# Mutating an antibody Fv against a LAGLIDADG endonuclease

The site on this LAGLIDADG endonuclease from Glomeraceae posed a problem of mixed chemistry. Its β-strands displayed aromatic rings beside charged side chains, so a binder had to cover hydrophobic surface while leaving nearby charges paired or solvated.

Target sequence: MKSPNPQLALSPIQREILVGGLLGDLAIYRAKATHNARLYVQQGAVHKEYLNHLYSVFQNLCSSEPKWSFSLNKRNNRTYETLRFNSRSLPCFNYYREVFYPDFFRST

Starting Fv: VH: QVQLKESGPGLVAPSQSLSITCTVSGLSSTSNHDNWVRQPPGKGLEWLGMINREGDTYYNSTLKSRLSISKDNSKSQIFLKMNSLQTIDDARYYCVRPDGGYGDFAYWGQGTLVTVSA VL: QAVVTQESALTTSPGETVTLTCRSSTGAITEFDHANWVQEKPDHLFTGLIGATSNRLPGVPARFSGSLIGDKAALTITGAQTEDEAIYFCALDTFSDDVFGGGTKLTVL

Folding the sequences together gives this model.
Amino acid sequence: MKSPNPQLALSPIQREILVGGLLGDLAIYRAKATHNARLYVQQGAVHKEYLNHLYSVFQNLCSSEPKWSFSLNKRNNRTYETLRFNSRSLPCFNYYREVFYPDFFRST
Amino acid sequence: QVQLKESGPGLVAPSQSLSITCTVSGLSSTSNHDNWVRQPPGKGLEWLGMINREGDTYYNSTLKSRLSISKDNSKSQIFLKMNSLQTIDDARYYCVRPDGGYGDFAYWGQGTLVTVSA
Amino acid sequence: QAVVTQESALTTSPGETVTLTCRSSTGAITEFDHANWVQEKPDHLFTGLIGATSNRLPGVPARFSGSLIGDKAALTITGAQTEDEAIYFCALDTFSDDVFGGGTKLTVL
């Protein structure tokens, strides 16, 4: 069982990369308004060096290493190989969920 | 049409190693992303691990220290090795391949029964 | 590792719509968790039905569909048939391990 992490905060470099990446490569998701948000990171497997770099930046906020997975391109129903990881659910991501996804309460 | 067939030892003594071979044949017999799954008698399924096209492996975290997955693309074979078997490892062992893509459990072999007994 | 929970058994009749569910111990199942569905028939005949939560695999009858319903993944059989009597497993492709549920025995009477 993992200990509580209420005091984990984003470092300056983590914050900078998070803000830049939420415009493209990164996602923040929160299952319910009462839960802490978490970071999701996925890249095509051909970009594994970049994915591994992102993991090295955020790894202290994660419980597991990057995992092989897939994504489905629904236009042609073809899958492609990806690498992905997520963070723990942590309060430090909540602000970024609210700022970058302002309509999420309306869409639930 | 893809066909998978597992070949294993049947009976294994306690504390010994298990080696199972999966042979892939048919329409899509080239190297792909393959899984190993087991089903203990009368119980549900347990994912053991996978090997992708590039040869990278990912293992069930609770079994990782005892597992090794490898392949031989020239023979269209995937291999499972498991060390330190005990009676809790009694199961039918399956290799499983996705449908041309990655991540699903489309195609299964018939499975091979492994029993751990003295 | 997550525990994936399914109904142990369900009974339906030919022509009825039945929904099987799949729940994770770690919280809601989301689009990031990639739910898969597998059918087991006697004797140890396994066939994939659904990948990527809603993608029906080749050769699978159209009456089978996958979705997210609330916090769960779901397999719906619209117009169940007697040959659909089987055990159905869900599997979650999470960010750590792939985890199978305990399976649902579907009886069609």
């Amino acid at each position: 069982m993992k200990s509580p992490n209420p005091q984990l905060a984003l470092s300056p470099i983590q914050r900078e990369i998070l803000v830049g990446g939420l415009l493209g490569d990164l996602a923040i998701y929160r299952a319910k308004a009462t839960h802490n948000a978490r970071l999701y990171v996925q890249q095509g497997a051909v970009h594994k060096e970049y994915l591994n770099h992102l993991y090295s930046v955020f790894q202290n906020l994660c419980s597991s290493e990057p995992k092989w997975s897939f994504s489905l391109n629904k236009r042609n129903n073809r899958t492609y190989e990806t690498l992905r990881f997520n963070s723990r659910s942590l309060p430090c991501f909540n602000y970024y969920r609210e700022v970058f996804y302002p309509d999420f309460f309306r869409s639930t | 049409q893809v066909q998978l067939k597992e070949s294993g030892p049947g009976l294994v003594a306690p504390s010994q190693s298990l080696s199972i071979t999966c042979t892939v044949s048919g329409l899509s017999s080239t190297s792909n992303h393959d899984n190993w799954v087991r089903q203990p008698p009368g119980k549900g399924l347990e994912w053991l691990g996978m090997i992708n096209r590039e040869g990278d492996t990912y293992y069930n975290s609770t079994l990782k220290s005892r597992l090794s997955i490898s392949k031989d693309n020239s023979k269209s074979q995937i291999f499972l090795k498991m060390n330190s078997l005990q009676t809790i490892d009694d199961a039918r062992y399956y290799c499983v391949r996705p449908d041309g893509g990655y991540g699903d459990f489309a195609y299964w072999g018939q499975g091979t029964l492994v029993t751990v007994s003295a | 590792q997550a525990v994936v929970t399914q109904e142990s058994a369900l009974t339906t009749s030919p022509g009825e719509t039945v929904t099987l569910t799949c729940r994770s111990s770690t919280g809601a199942i989301t689009e990031f968790d990639h739910a898969n569905w597998v059918q087991e028939k006697p004797d140890h005949l396994f066939t994939g039905l659904i990948g990527a939560t809603s993608n029906r695999l080749p050769g699978v009858p159209a009456r089978f569909s996958g979705s997210l319903i609330g916090d769960k993944a779901a397999l719906t059989i619209t117009g169940a048939q007697t040959e659909d009597e089987a055990i159905y497993f869900c599997a979650l492709d999470t960010f750590s391990d792939d985890v199978f549920g305990g399976g649902t025995k579907l009886t069609v009477l």

All structures and effects on binding were computational predictions, not measurements. Binder residues are marked HC (heavy chain) or LC (light chain), and numbering runs sequentially along each chain.

In the starting model, HC H33, M50, N52 and Y58 gathered around target W68. LC F32 and F95 lay against target Y40 and nearby residues, while LC D93 and D98 formed salt bridges with target K67. This design was the first lead.

## 1. LC T to S at position 94 and F to L at position 95

Together, these mutations were expected to reduce affinity sharply. LC T94 had only grazed the target, whereas LC F95, in CDR-L3, had rested against target Y40, R84, F85 and N86. The mutant could not be placed reliably. Loss of the ring was a plausible cause, but the trial did not separate the two mutations.

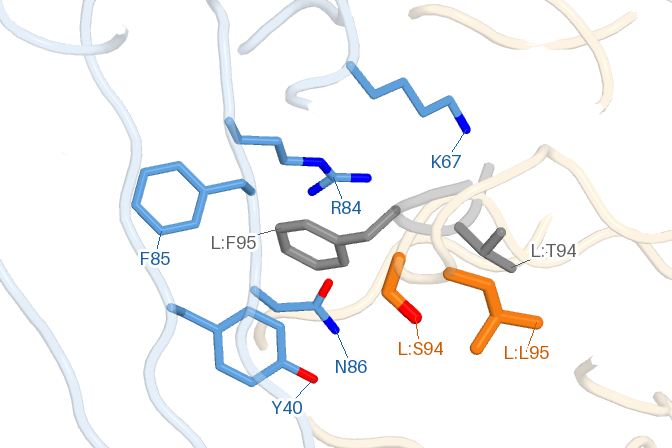
LC T to S at position 94 and F to L at position 95 (old side chains gray, new orange), with target Y40, K67, R84, F85 and N86 in blue. In every panel, a dashed line is a polar contact in that particular model; only those that persist from model to model count as bonds in the text.

## 2. LC F to Y at position 95

The tyrosine variant was a far poorer predicted binder than the current lead. It kept the ring and added only a hydroxyl, yet gave no dependable binding geometry. The site beside target Y40 and F85 may have lacked room or a hydrogen-bond partner for that group.

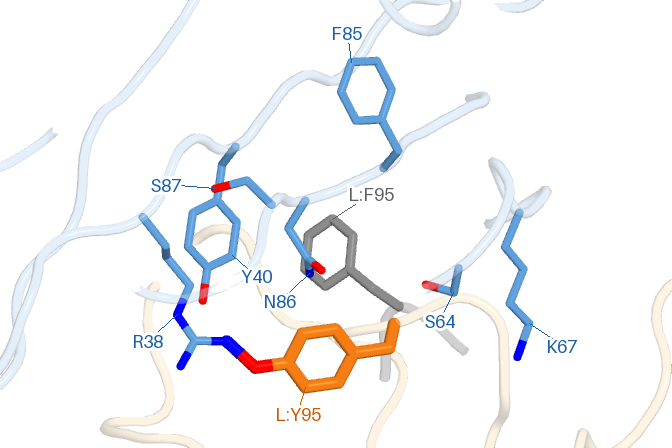
LC F to Y at position 95, with target residues including Y40, S64, F85 and N86.

## 3. LC S to N at position 96

This mutation was predicted to be deleterious. LC S96 had made only glancing contact with target S64 and K67, and the asparagine variant's position on the target was uncertain. Such light contacts did not explain the loss.

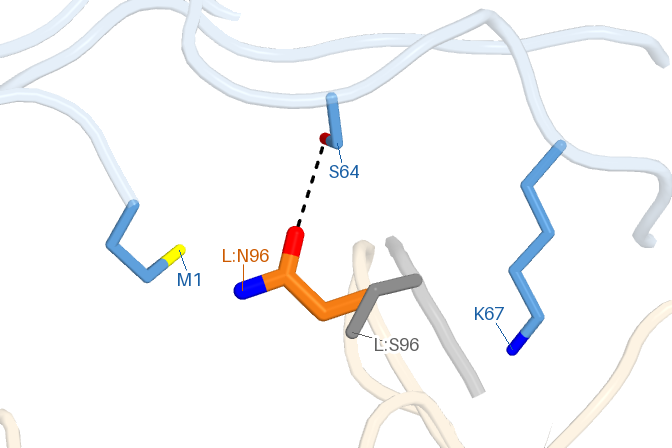
LC S to N at position 96, with target M1, S64 and K67.

## 4. LC F to P at position 95

Proline was predicted to be strongly deleterious. It removed the ring that had covered target Y40 and R84 through N86, and no reliable complex emerged. Proline also restricts the backbone, but the similar results with tyrosine and the leucine-containing pair suggested a specific fit for phenylalanine.

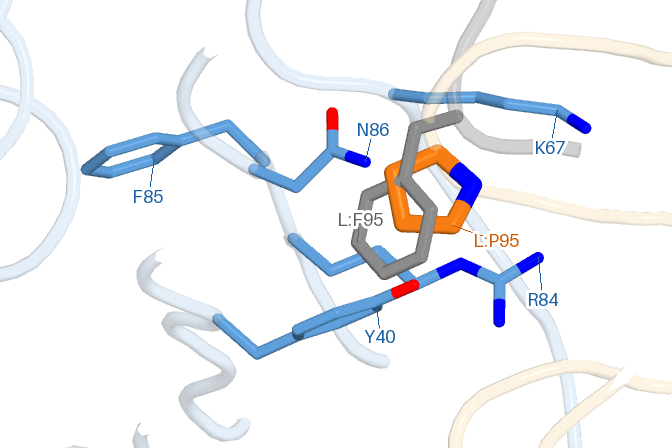
LC F to P at position 95, with target Y40, K67, R84, F85 and N86.

## 5. LC F to G at position 32

Glycine was predicted to be neutral, and the current lead was retained. This CDR-L1 position lost its packing against target Y29 and Y40 but kept its backbone hydrogen bond to target R84. Among other shifts, LC T30 left target Y29, HC K64 formed a salt bridge with target E65, and LC H34 bonded to the backbone of target F70. The gains may have offset the missing ring.

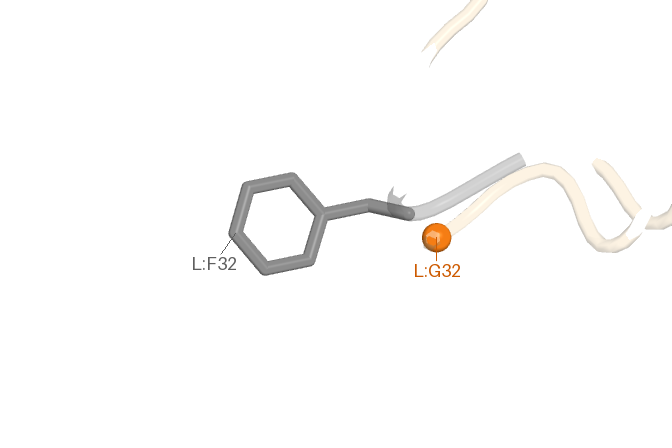
LC F to G at position 32, with the old binder laid onto the new pose and no target residue near enough to draw.

## 6. HC N to Q at position 52 and LC F to N at position 32

The double mutant was a much poorer predicted binder. HC N52 had touched target W68 and LC F32 had touched target Y29 and Y40, but the model was too uncertain to assign new contacts. Since glycine had been tolerated at LC position 32, ring loss alone seemed an insufficient explanation. Either new amide, or both, could have been responsible.

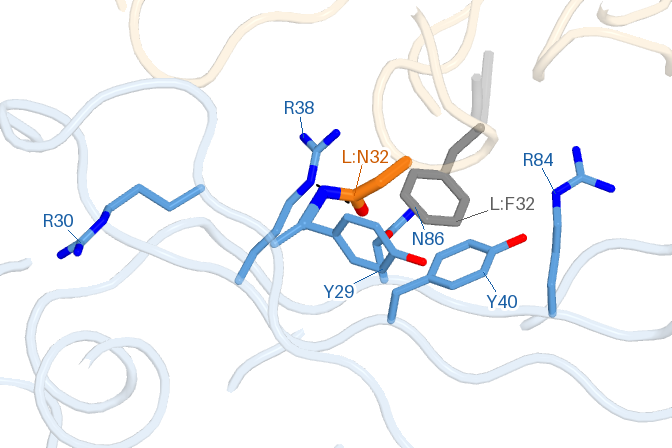
LC F to N at position 32, with target residues including Y29, Y40 and R84.

## 7. HC Y to W at position 102

Tryptophan was expected to enhance affinity and entered the current lead. The CDR-H3 tyrosine had contacted target T79, and the larger indole reached target L72 as well. This added hydrophobic contact probably outweighed the loss of a salt bridge between LC D71 and target K32.

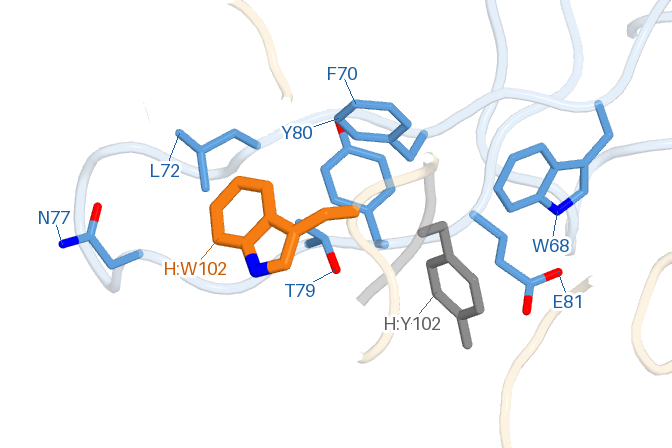
HC Y to W at position 102, with target residues including F70, L72 and T79.

## 8. HC D to M at position 104

This variant was a better predicted binder and became the current lead. The CDR-H3 aspartate had made no consistent contact, whereas methionine settled against target W68. HC P98 also gained contact with target F70, and HC H33 with target E81. A flexible nonpolar side chain likely suited this aromatic patch better than a carboxylate, which is costly to desolvate.

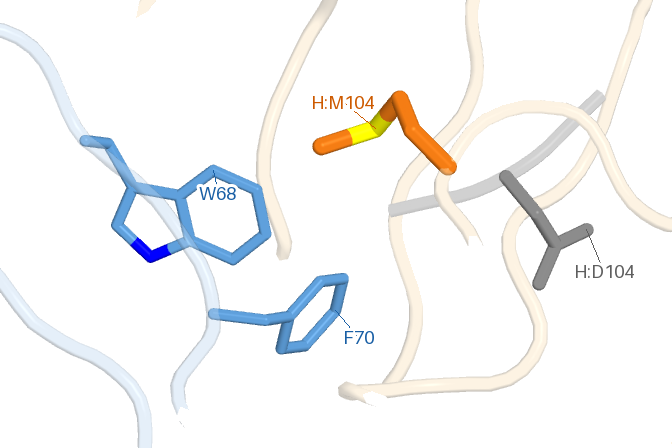
HC D to M at position 104, with target W68 and F70.

## 9. HC E to Q at position 54

Glutamine was expected to reduce affinity. Neither residue at this CDR-H2 position held a stable target contact. Elsewhere, the HC G100 backbone gained a hydrogen bond to target T79, and LC N55 lost one to target K74. Removing the negative charge may have weakened attraction to nearby target K48, although the contacts did not establish this.

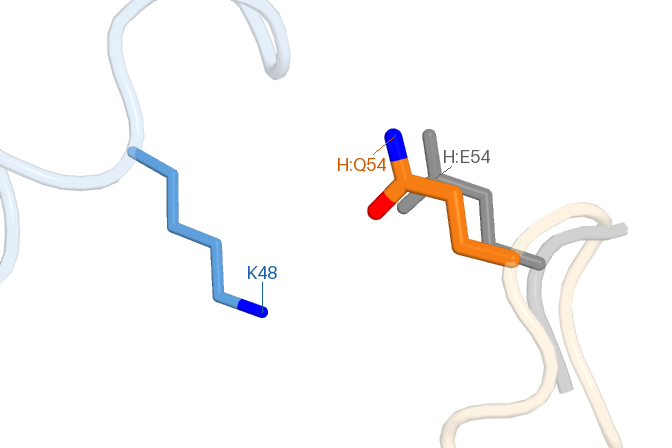
HC E to Q at position 54, with target K48.

## 10. HC Y to F at position 58

The mutation was predicted to be deleterious. The ring still lay against target K67 and W68, but the hydrogen bond to the W68 backbone disappeared, suggesting that the hydroxyl helped anchor CDR-H2. Other contacts were rearranged too, with HC W102 leaving target L72 and LC E31 pairing with target K74.

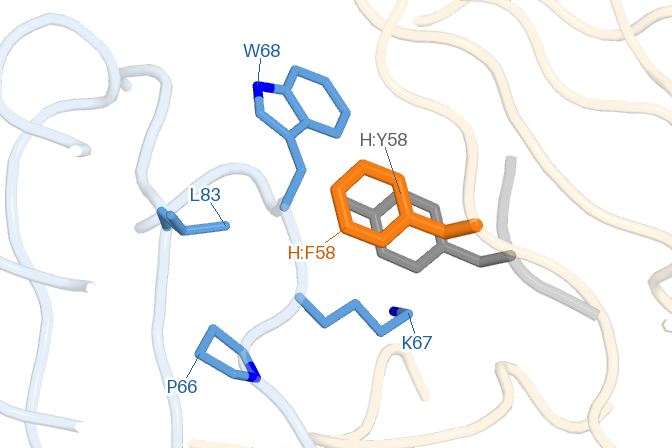
HC Y to F at position 58, with target P66, K67, W68 and L83.

## 11. HC P to F at position 98

Phenylalanine gave a poorer predicted binder. It reached target W68 in addition to F70, which proline had already touched. However, HC H33 lost contact with target F70, and HC W102 with target L72. The bulkier ring, or the loss of proline's rigidity, may have disturbed the packing around CDR-H3.

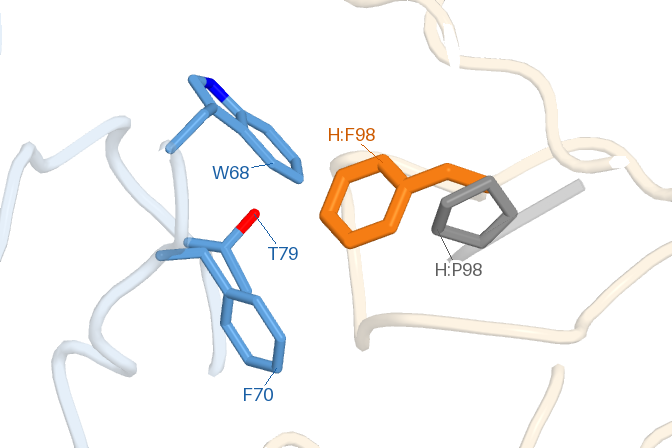
HC P to F at position 98, with target W68, F70 and T79.

## 12. HC N to G at position 52 and LC A to P at position 28

The pair was predicted to be beneficial, and both mutations joined the current lead. LC P28 sat against target A31, which alanine had scarcely reached. HC G52 gave up asparagine's contact with target W68, and HC D56 gained a hydrogen bond to that tryptophan, while HC M50 lost its packing there and HC Y58 its hydrogen bond. LC H34 also engaged target F70. Extra room in CDR-H2 or a firmer CDR-L1 could have helped, but neither mutation was tested alone.

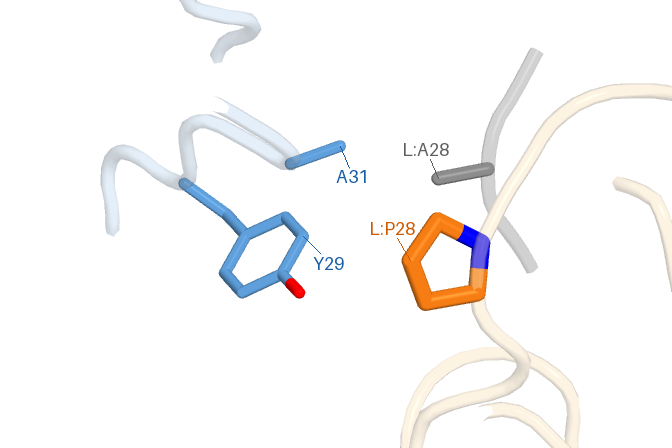
LC A to P at position 28, with target Y29 and A31.

## 13. LC D to L at position 97

Leucine was expected to reduce affinity. Both side chains merely brushed target K67, and the HC G101 backbone gained hydrogen bonding to target T79, so the contacts offered no clear cause. An acidic residue may have suited the lysine's surroundings better than a hydrophobic one.

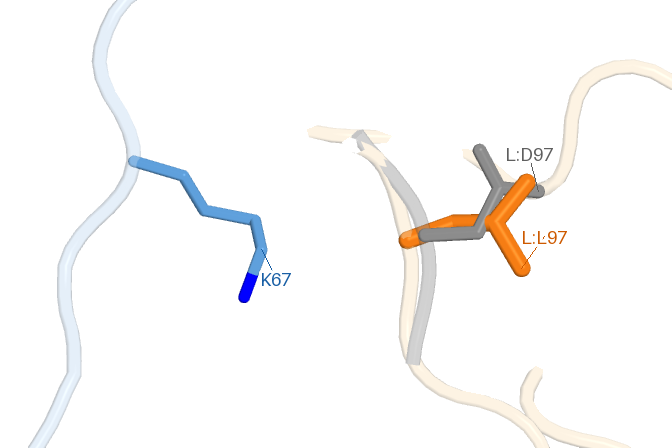
LC D to L at position 97, with target K67.

## 14. HC D to V at position 99

Valine was predicted to be neutral and was not carried forward. Aspartate had skimmed target F70, and valine made no lasting contact, although a backbone hydrogen bond appeared between HC G101 and target T79. The side chain here apparently contributed little.

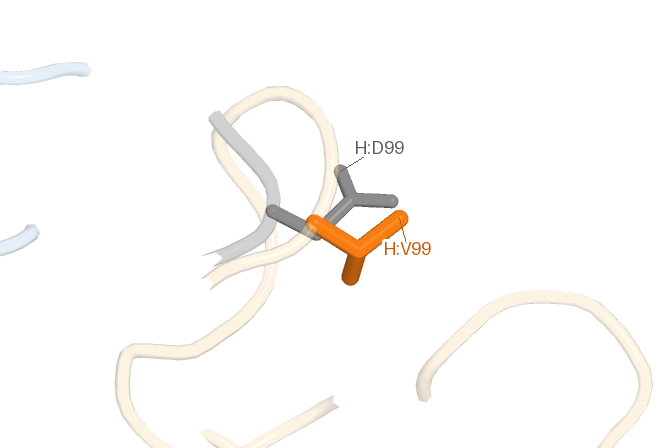
HC D to V at position 99, with no target residue near enough to draw.

## 15. LC S to Q at position 96

This mutation was expected to leave affinity about unchanged, so the current lead stood. Glutamine packed against target S64, which serine had only approached, without evident benefit. Why it was tolerated when the shorter asparagine was not remained unclear.

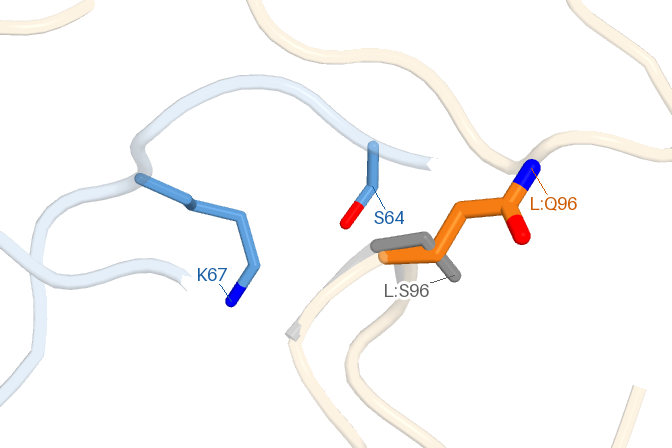
LC S to Q at position 96, with target S64 and K67.

## The final design and the target's preferences

The best design came from trial 12 and was a far better predicted binder than the start. Its HC carried N to G at position 52, Y to W at position 102 and D to M at position 104, and its LC carried A to P at position 28.

Final Fv: VH: QVQLKESGPGLVAPSQSLSITCTVSGLSSTSNHDNWVRQPPGKGLEWLGMIGREGDTYYNSTLKSRLSISKDNSKSQIFLKMNSLQTIDDARYYCVRPDGGWGMFAYWGQGTLVTVSA VL: QAVVTQESALTTSPGETVTLTCRSSTGPITEFDHANWVQEKPDHLFTGLIGATSNRLPGVPARFSGSLIGDKAALTITGAQTEDEAIYFCALDTFSDDVFGGGTKLTVL

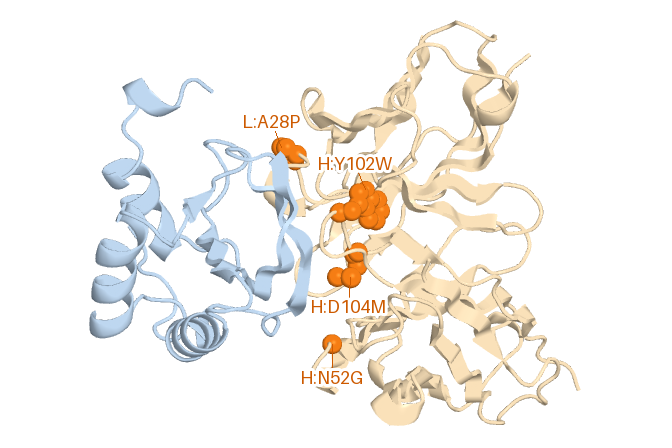
The whole final complex, with the target pale blue, the binder pale orange and side chains that differ from the start as orange spheres.

The final interface was modelled with confidence. HC H33, Y58, P98 and M104 covered the target's W68 and F70 patch, with the methionine now against F70. LC F95 lay against target Y40 and R84 through N86, and LC H34 hydrogen-bonded to target S69, S71 and R84. Salt bridges joined LC D93 to target K67 and R84, LC D98 to target K67, HC R53 to target E81, and HC E54 to target K48.

On the LC, the predictions favored phenylalanine at position 95 and acidic residues around target K67. On the HC, they favored glutamate at 54, a hydroxyl-bearing ring at 58, compact proline at 98 and nonpolar methionine at 104. Tryptophan at HC position 102 was also preferred, although its contacts did not persist in the final model. HC G52 and LC P28 were supported only as a pair.

The predictions argued most strongly against replacing LC F95 or combining HC Q52 with LC N32. They also disfavored asparagine at LC position 96, phenylalanine at HC positions 58 and 98, and the uncharged replacements tried for HC E54 and LC D97.